User: The target is a polymerase nucleotidyl transferase domain-containing protein from the Patescibacteria group: MTSAVSDYIQQFVFNLRASRIPFSQVILFGSHAKGKTHAWSDLDLCVVSDVFGEDFQKETILLTKLLPKGDMPVDIIPYSINSFSDKYDPLAKEIRETGVLVS

The starting nanobody is: EVQLVESGGGLVQAGGSLRLSCAASGRTSGILAMGWFRQAPGKERTFVARIEWALGRTYYADSVKGRFTISRDNAKNTVYLQMNSLKPEDTAIYYCAAKVFSRDPGFRDYWGQGTQVTVSS

Structure prediction before any mutation:
Amino acid sequence: MTSAVSDYIQQFVFNLRASRIPFSQVILFGSHAKGKTHAWSDLDLCVVSDVFGEDFQKETILLTKLLPKGDMPVDIIPYSINSFSDKYDPLAKEIRETGVLVS
Amino acid sequence: EVQLVESGGGLVQAGGSLRLSCAASGRTSGILAMGWFRQAPGKERTFVARIEWALGRTYYADSVKGRFTISRDNAKNTVYLQMNSLKPEDTAIYYCAAKVFSRDPGFRDYWGQGTQVTVSS
């Protein structure tokens, strides 16, 4: 993970804390976590929180508003704690197994 | 699953303009981003432009900034690429792409069949 990526993520985490949205984890996953970029070359972040799980679109908009301005394309995925722990959720399993905890 | 259909390619003289369209159909509720890539003969596919679906933030390759504009119509699940001040080096097959979140089986990238853009000098 480059210092530019690390600085971007830490600013996002600062914004998230300042927003007072409760969260248990912020996780970097996908190609940036694995040290490879794929076709999109975007940063994939997961935020785990008890307040998520009811409206994916609204929750995604909420988190996207907290992303720092800049040229870094980012996809951000809200997960409830229950959904993130679900052994039958293949994406959650991948994130738990290969993701990098960043907060 | 998601199907992507491009249209709007063609032959144009240098300095001209074209507008590409890409309509998404199928299970589109998880679209995170849509965008355009291009591939010239004998070259690898390269990023052109991306629009993030939640707030419409846009991103461009340096080679097209100021000349190309990506936009969307969420009601139609359609993305557009307005290409102005076209140069011969813009000649390529242009592919629409979508990055889609699904909890089963996770992330999926979807690609259209491509539309040819040819810019003559």

Where do they meet?

Advisor: The site spans the target's loop around W40, a helix bearing F56 and I61, the L67–P73 loop, and a strand carrying D75 and I77. Numbering is sequential along each chain, without an antibody scheme. Every structure, gain, loss and tie here is computed rather than measured.

User: Is predicted binding lost with the nanobody substitutions A33→S and F107→Y?

Advisor: No, it's preserved. Residue 33 in CDR1 still grazes target W40, and residue 107 in CDR3 still rests against target F29 and I77. Both added hydroxyls seem tolerated, but only improvements carry forward, so the start remains the working design.

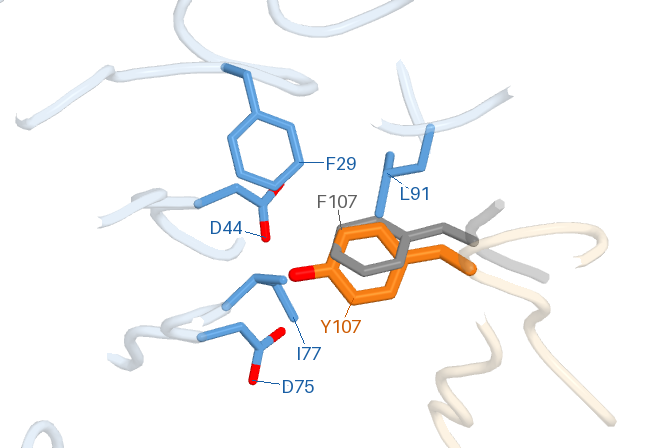
F107→Y near target F29 and I77, with the old side chain gray, the new one orange and target residues blue. The close-ups each come from a single predicted structure, whose polar contacts are dashed; the description keeps to bonds found in a majority of the models.

User: Is the candidate with A54→S and R103→S expected to bind worse?

Advisor: Yes, worse, with no reliable placement. In the working design, CDR2's A54 touches target I61 and CDR3's R103 hydrogen-bonds to target S83. Serine may be too polar for the first job or too short for the second.

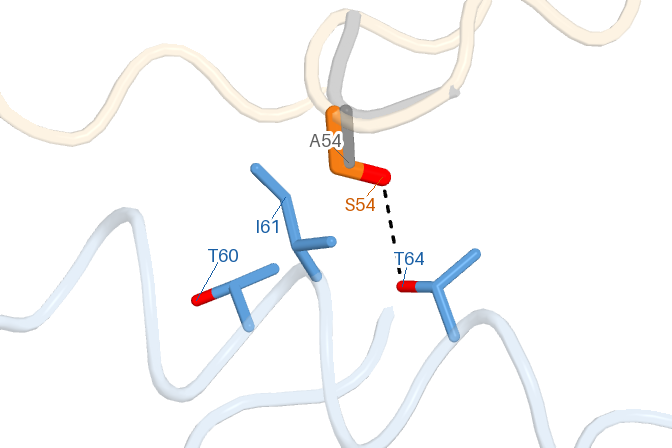
A54→S beside target T60, I61 and T64.

User: Is A54→F with K99→W predicted to bind more strongly?

Advisor: No, more weakly, and its position is uncertain. CDR3's K99 forms salt bridges with target D42, D44 and D75, which tryptophan cannot do. Phenylalanine might also crowd target I61.

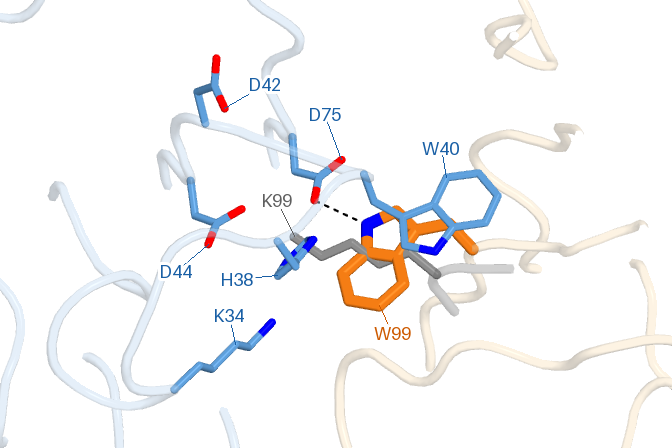
K99→W among target W40, D42, D44 and D75.

User: Assess whether G30→S with L32→Y damages binding.

Advisor: It doesn't; predicted binding improves, and this becomes the working design. In CDR1, residue 30 makes no lasting contact either way. L32 lay against target F56, D75 and I77, whereas Y32 hydrogen-bonds to D75, plausibly a better match for a carboxylate. The nanobody also shifts, bringing its F101 onto target Q57 and T60 while giving up salt bridges to D42, so the credit is hard to assign.

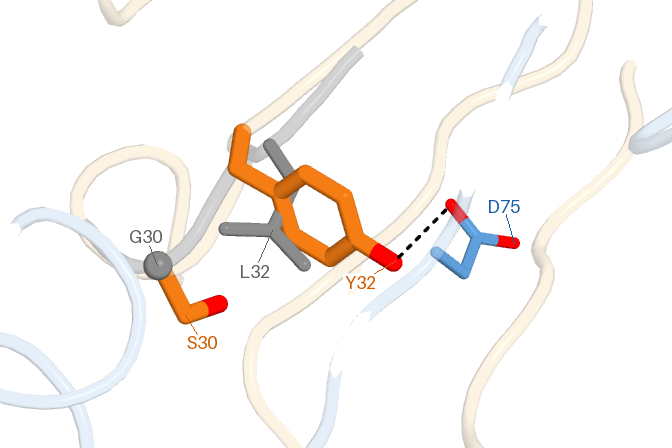
L32→Y and G30→S with target D75, the old binder overlaid on the new pose.

User: Are G35→S, Y59→V and F101→N together harmful or helpful?

Advisor: Very harmful in the prediction, which settles on no clear arrangement. The nanobody's G35 only brushes target W40, but its Y59 in CDR2 covers target D71, M72 and P73, and its F101 in CDR3 covers F56, Q57, T60 and I61. Removing both rings probably sacrifices considerable packing.

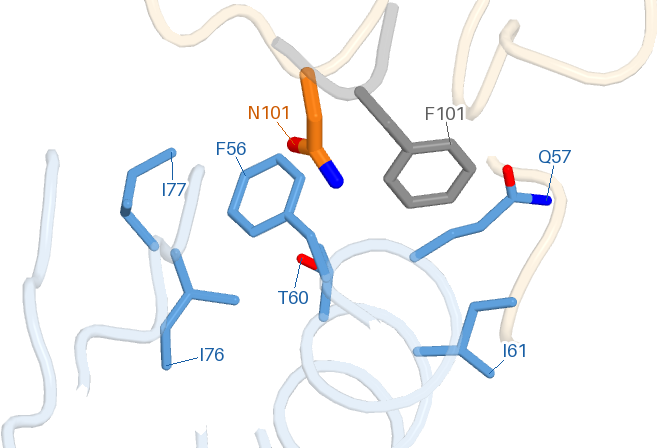
F101→N near target F56, Q57, T60 and I61, overlaid on the earlier pose.

User: With L55→E and Y59→M, does the binder become less sticky?

Advisor: Yes, far less by prediction, with no dependable docking. CDR2's L55 leans on target K65, and a possible charge pair there evidently doesn't rescue the candidate. Flexible methionine may poorly replace Y59's flat ring against the target loop.

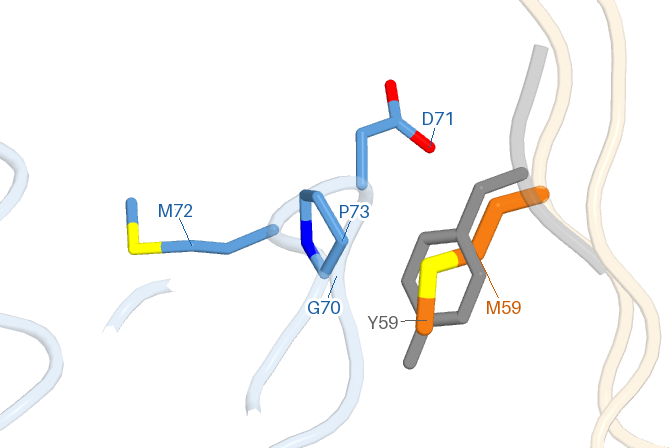
Y59→M beside target D71, M72 and P73.

User: Is binding lost with S29→D, F101→L and D109→P?

Advisor: Yes, predicted binding declines. In CDR1, residue 29 goes from grazing target Q57 to making a backbone hydrogen bond with it. However, the smaller L101 keeps target F56, Q57 and T60 but misses I61, and proline in CDR3 removes D109's hydrogen bond to target W40. Those losses may outweigh the gain.

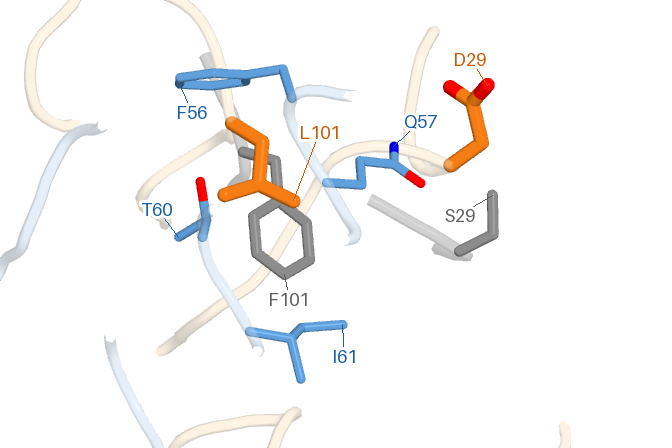
F101→L and S29→D with target F56, Q57, T60 and I61.

User: Is S29→H with R57→F expected to bind worse?

Advisor: Yes, much worse, and the complex is poorly defined. S29 has little contact to lose, though histidine adds bulk. CDR2's R57 hydrogen-bonds to the backbone of target L67, which a phenyl ring cannot do.

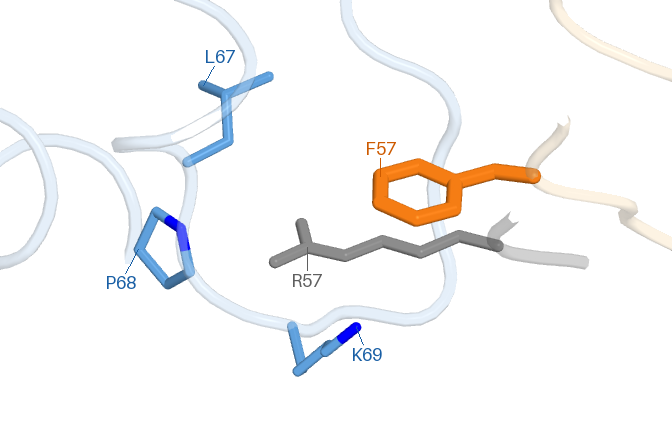
R57→F near target L67, P68 and K69.

User: Is L55→F with Y59→W predicted to bind more strongly?

Advisor: No, far more weakly, without a trustworthy pose. Both substitutions enlarge CDR2 side chains already touching the target, at K65 and D71–P73 respectively. Shape may matter more here than added hydrophobic surface.

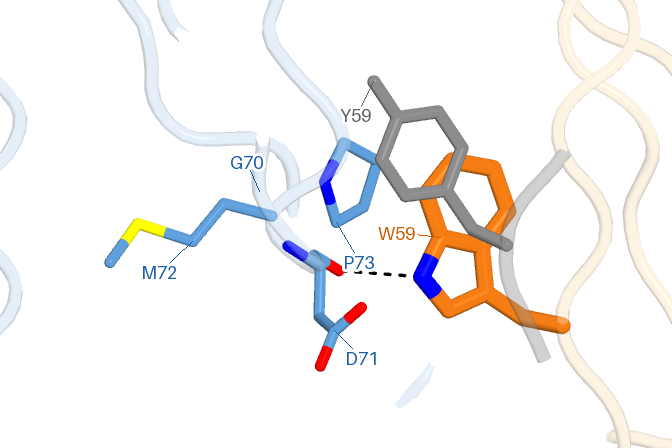
Y59→W beside target G70 through P73.

User: Assess whether G106→R with R108→S damages binding.

Advisor: It doesn't; predicted binding improves, giving a new working design. Neither new CDR3 residue holds a steady contact, and R108 only skimmed target D75 and I77. Elsewhere, the nanobody's R103 gains packing on target I77 while its D109 loses the hydrogen bond to W40. The benefit may come indirectly through loop shape.

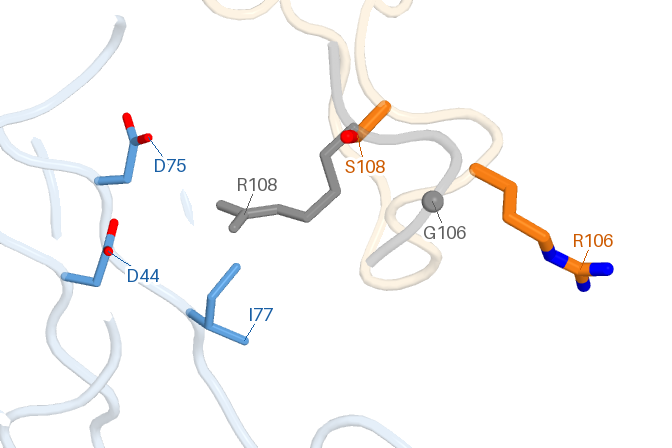
R108→S and G106→R with target D44, D75 and I77.

User: Are E52→G, L55→P and F101→N harmful or helpful?

Advisor: Strongly harmful, as modelled, leaving no convincing placement. E52 merely skirts target T64 and V74, but glycine and proline could distort CDR2, where L55 meets target K65. Asparagine again removes F101's ring from the target helix.

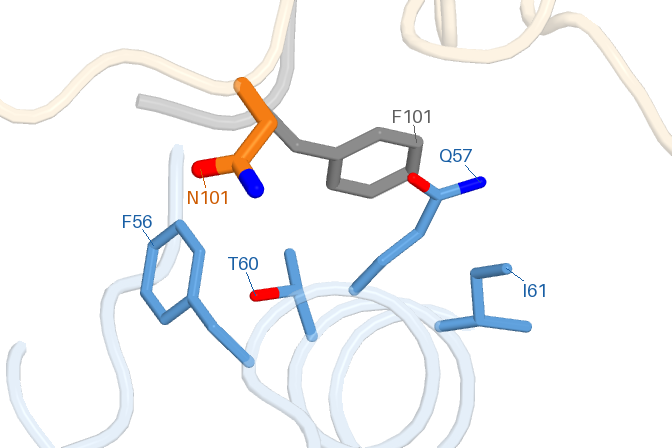
F101→N against target F56, Q57, T60 and I61, superimposed on the earlier pose.

User: With R57→F and Y59→K, does the binder become less sticky?

Advisor: Yes, predicted binding drops sharply and the pose is unresolved. This removes both R57's hydrogen bond to the target's L67 backbone and Y59's ring against D71–P73. Lysine could in principle pair with D71, but no compensation is apparent.

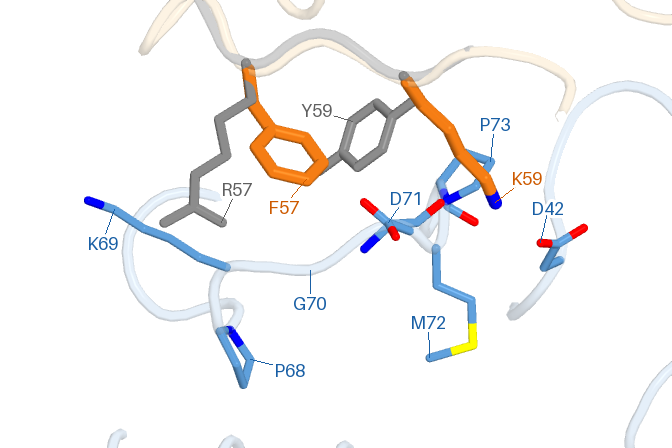
Y59→K and R57→F along target P68 through P73, overlaid on the earlier pose.

User: Is binding lost with A97→S and F101→I?

Advisor: Yes, predicted binding falls steeply, with no secure docking. CDR3's A97 sits against target W40, where a hydroxyl may fit poorly. Branched isoleucine stays hydrophobic but may not match F101's reach across the target helix.

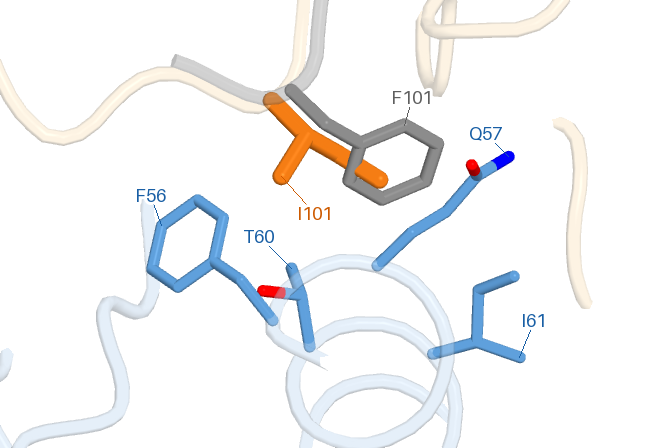
F101→I near target F56, Q57, T60 and I61.

User: Is Y32→I with R103→K expected to bind worse?

Advisor: Yes, worse. I32 packs against target D75, which Y32 only grazes in the current model. R103 lies across target F56, I77, Y79 and L91 and hydrogen-bonds to P78's backbone; K103 instead forms a salt bridge with D89 and a backbone hydrogen bond with L91. Meanwhile the nanobody's F101 leaves target Q57, T60 and I61, perhaps costing more than the new polar contacts repay.

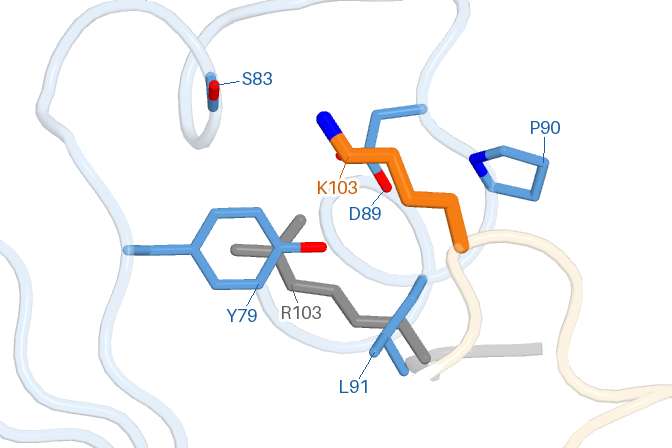
R103→K with target Y79, D89 and L91, the old binder overlaid on the new pose.

User: Is V100→S with R103→P predicted to bind more strongly?

Advisor: No, much more weakly, and its placement is unclear. CDR3's V100 has no stable target contact, while proline forfeits R103's contacts around target I77–Y79. The pair might disturb the loop, but neither substitution can be blamed alone.

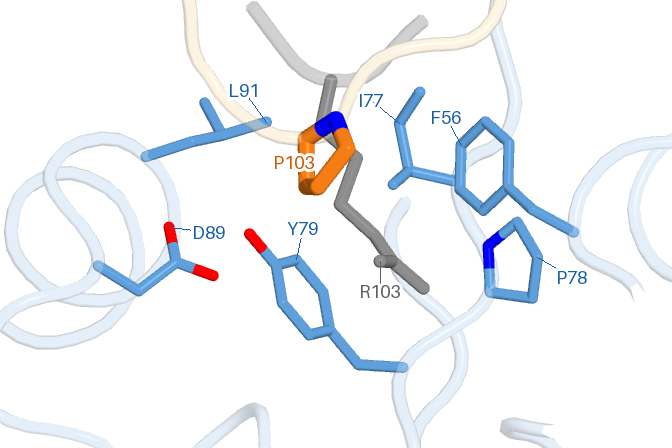
R103→P near target F56, I77, P78 and Y79.

User: Assess whether G35→A with S102→T damages binding.

Advisor: It doesn't; predicted binding is stable, and the working design stays. A35's methyl turns a glancing contact with target W40 into packing, while residue 102 still just brushes target F56. The nanobody's D109 regains its bond to W40, but its K99 loses the D75 salt bridge and R50 its bond to V74's backbone. These changes may cancel.

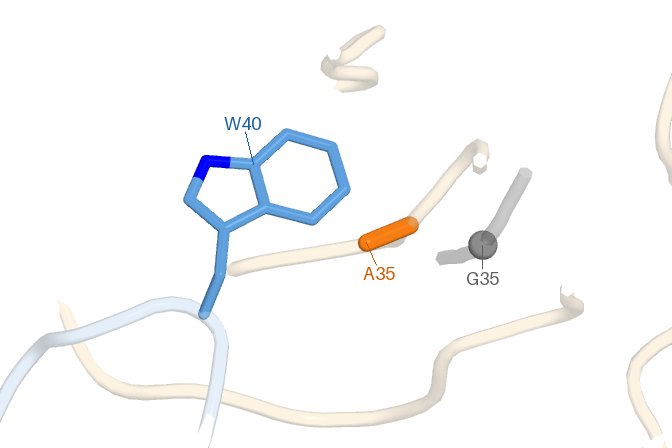
G35→A beside target W40.

User: Is E52→D with V100→L harmful or helpful?

Advisor: Helpful, by prediction, so it becomes the working design. The shorter D52 withdraws from target T64 and V74, and residue 100 still has no persistent contact. Elsewhere, the nanobody's Y32 hydrogen-bonds to target D75, A33 packs against W40 and framework F37 reaches H38, though K99's packing on D75 goes. The gain looks indirect.

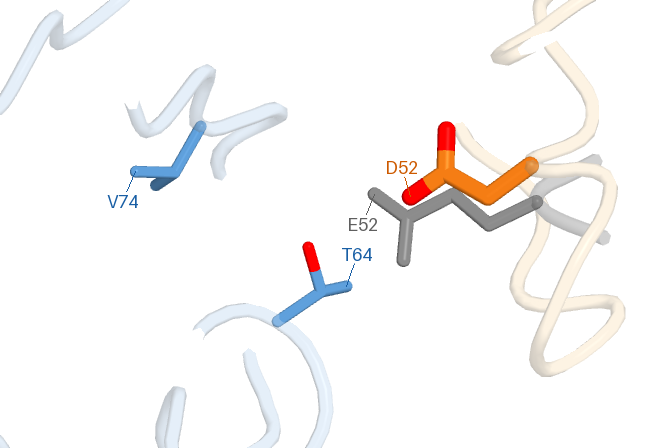
E52→D near target T64 and V74.

User: With L55→W and R57→Q, does the binder become less sticky?

Advisor: Yes, it is predicted to be less sticky. L55 touches target T64 and K65, while W55 keeps only T64. R57 hydrogen-bonds to the target backbone at L67 and P68 and lies along K69; glutamine, probably too short, only grazes K69 and G70. The nanobody's Y32 also loses its bond to D75.

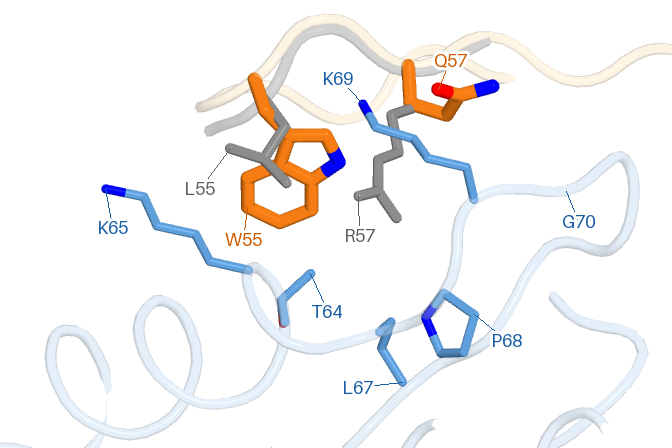
R57→Q and L55→W near target T64, K65, L67, P68 and K69.

User: Is binding lost with R103→P, D104→T and P105→D?

Advisor: No, predicted binding rises, and these carry forward. None of the new CDR3 residues steadily touches the target, so R103's contacts vanish. However, the nanobody's R106 now packs against target F56 and hydrogen-bonds to Y79. Moving the proline may reshape the loop so that R106 takes over. Since R103→P fared badly alongside V100→S, its effect seems to depend on its neighbors.

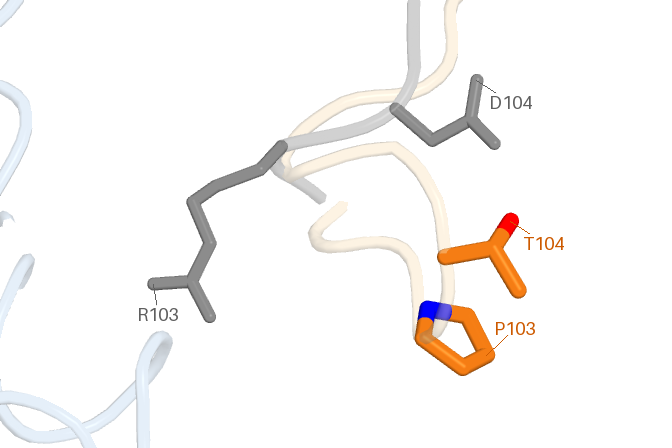
R103→P and D104→T, with the old binder overlaid on the new pose and no target residue close enough to draw.

User: Which design is best overall?

Advisor: That last candidate, predicted to bind far better than the start, with a confidently modelled interface: EVQLVESGGGLVQAGGSLRLSCAASGRTSSIYAMGWFRQAPGKERTFVARIDWALGRTYYADSVKGRFTISRDNAKNTVYLQMNSLKPEDTAIYYCAAKLFSPTDRFSDYWGQGTQVTVSS

It carries G30→S, L32→Y, E52→D, V100→L, R103→P, D104→T, P105→D, G106→R and R108→S.

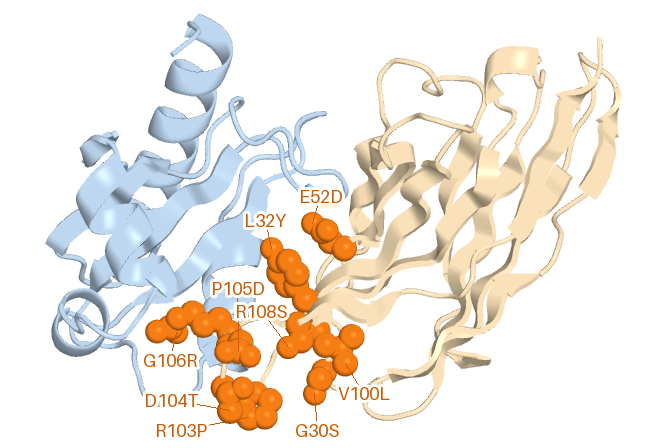
The final complex, target pale blue and binder pale orange, with side chains that differ from the start as orange spheres.

User: What does this target want from a binder?

Advisor: The predictions favor aromatic side chains at nanobody positions 101, against the target's F56–I61 helix, and 59, against D71–P73, specifically phenylalanine and tyrosine. They favor arginine at 57 to reach the L67–P68 backbone, and moderately sized leucine at 55 against K65. Target D75 suits the hydroxyl of Y32 and the charge of R50, while W40 is cradled by the nanobody's A33, F37, R50, A97 and K99. In CDR3, F107 covers target F56 and I77, and an arginine, finally R106, reaches Y79 and D89.

Every candidate replacing L55, R57, Y59, K99 or F101 fares worse, so avoid shrinking, enlarging or changing the charge of those residues, bearing in mind that none was changed alone. The predicted gains come mostly from sets of substitutions at loop positions with little direct contact, which appear to help their neighbors fit the target.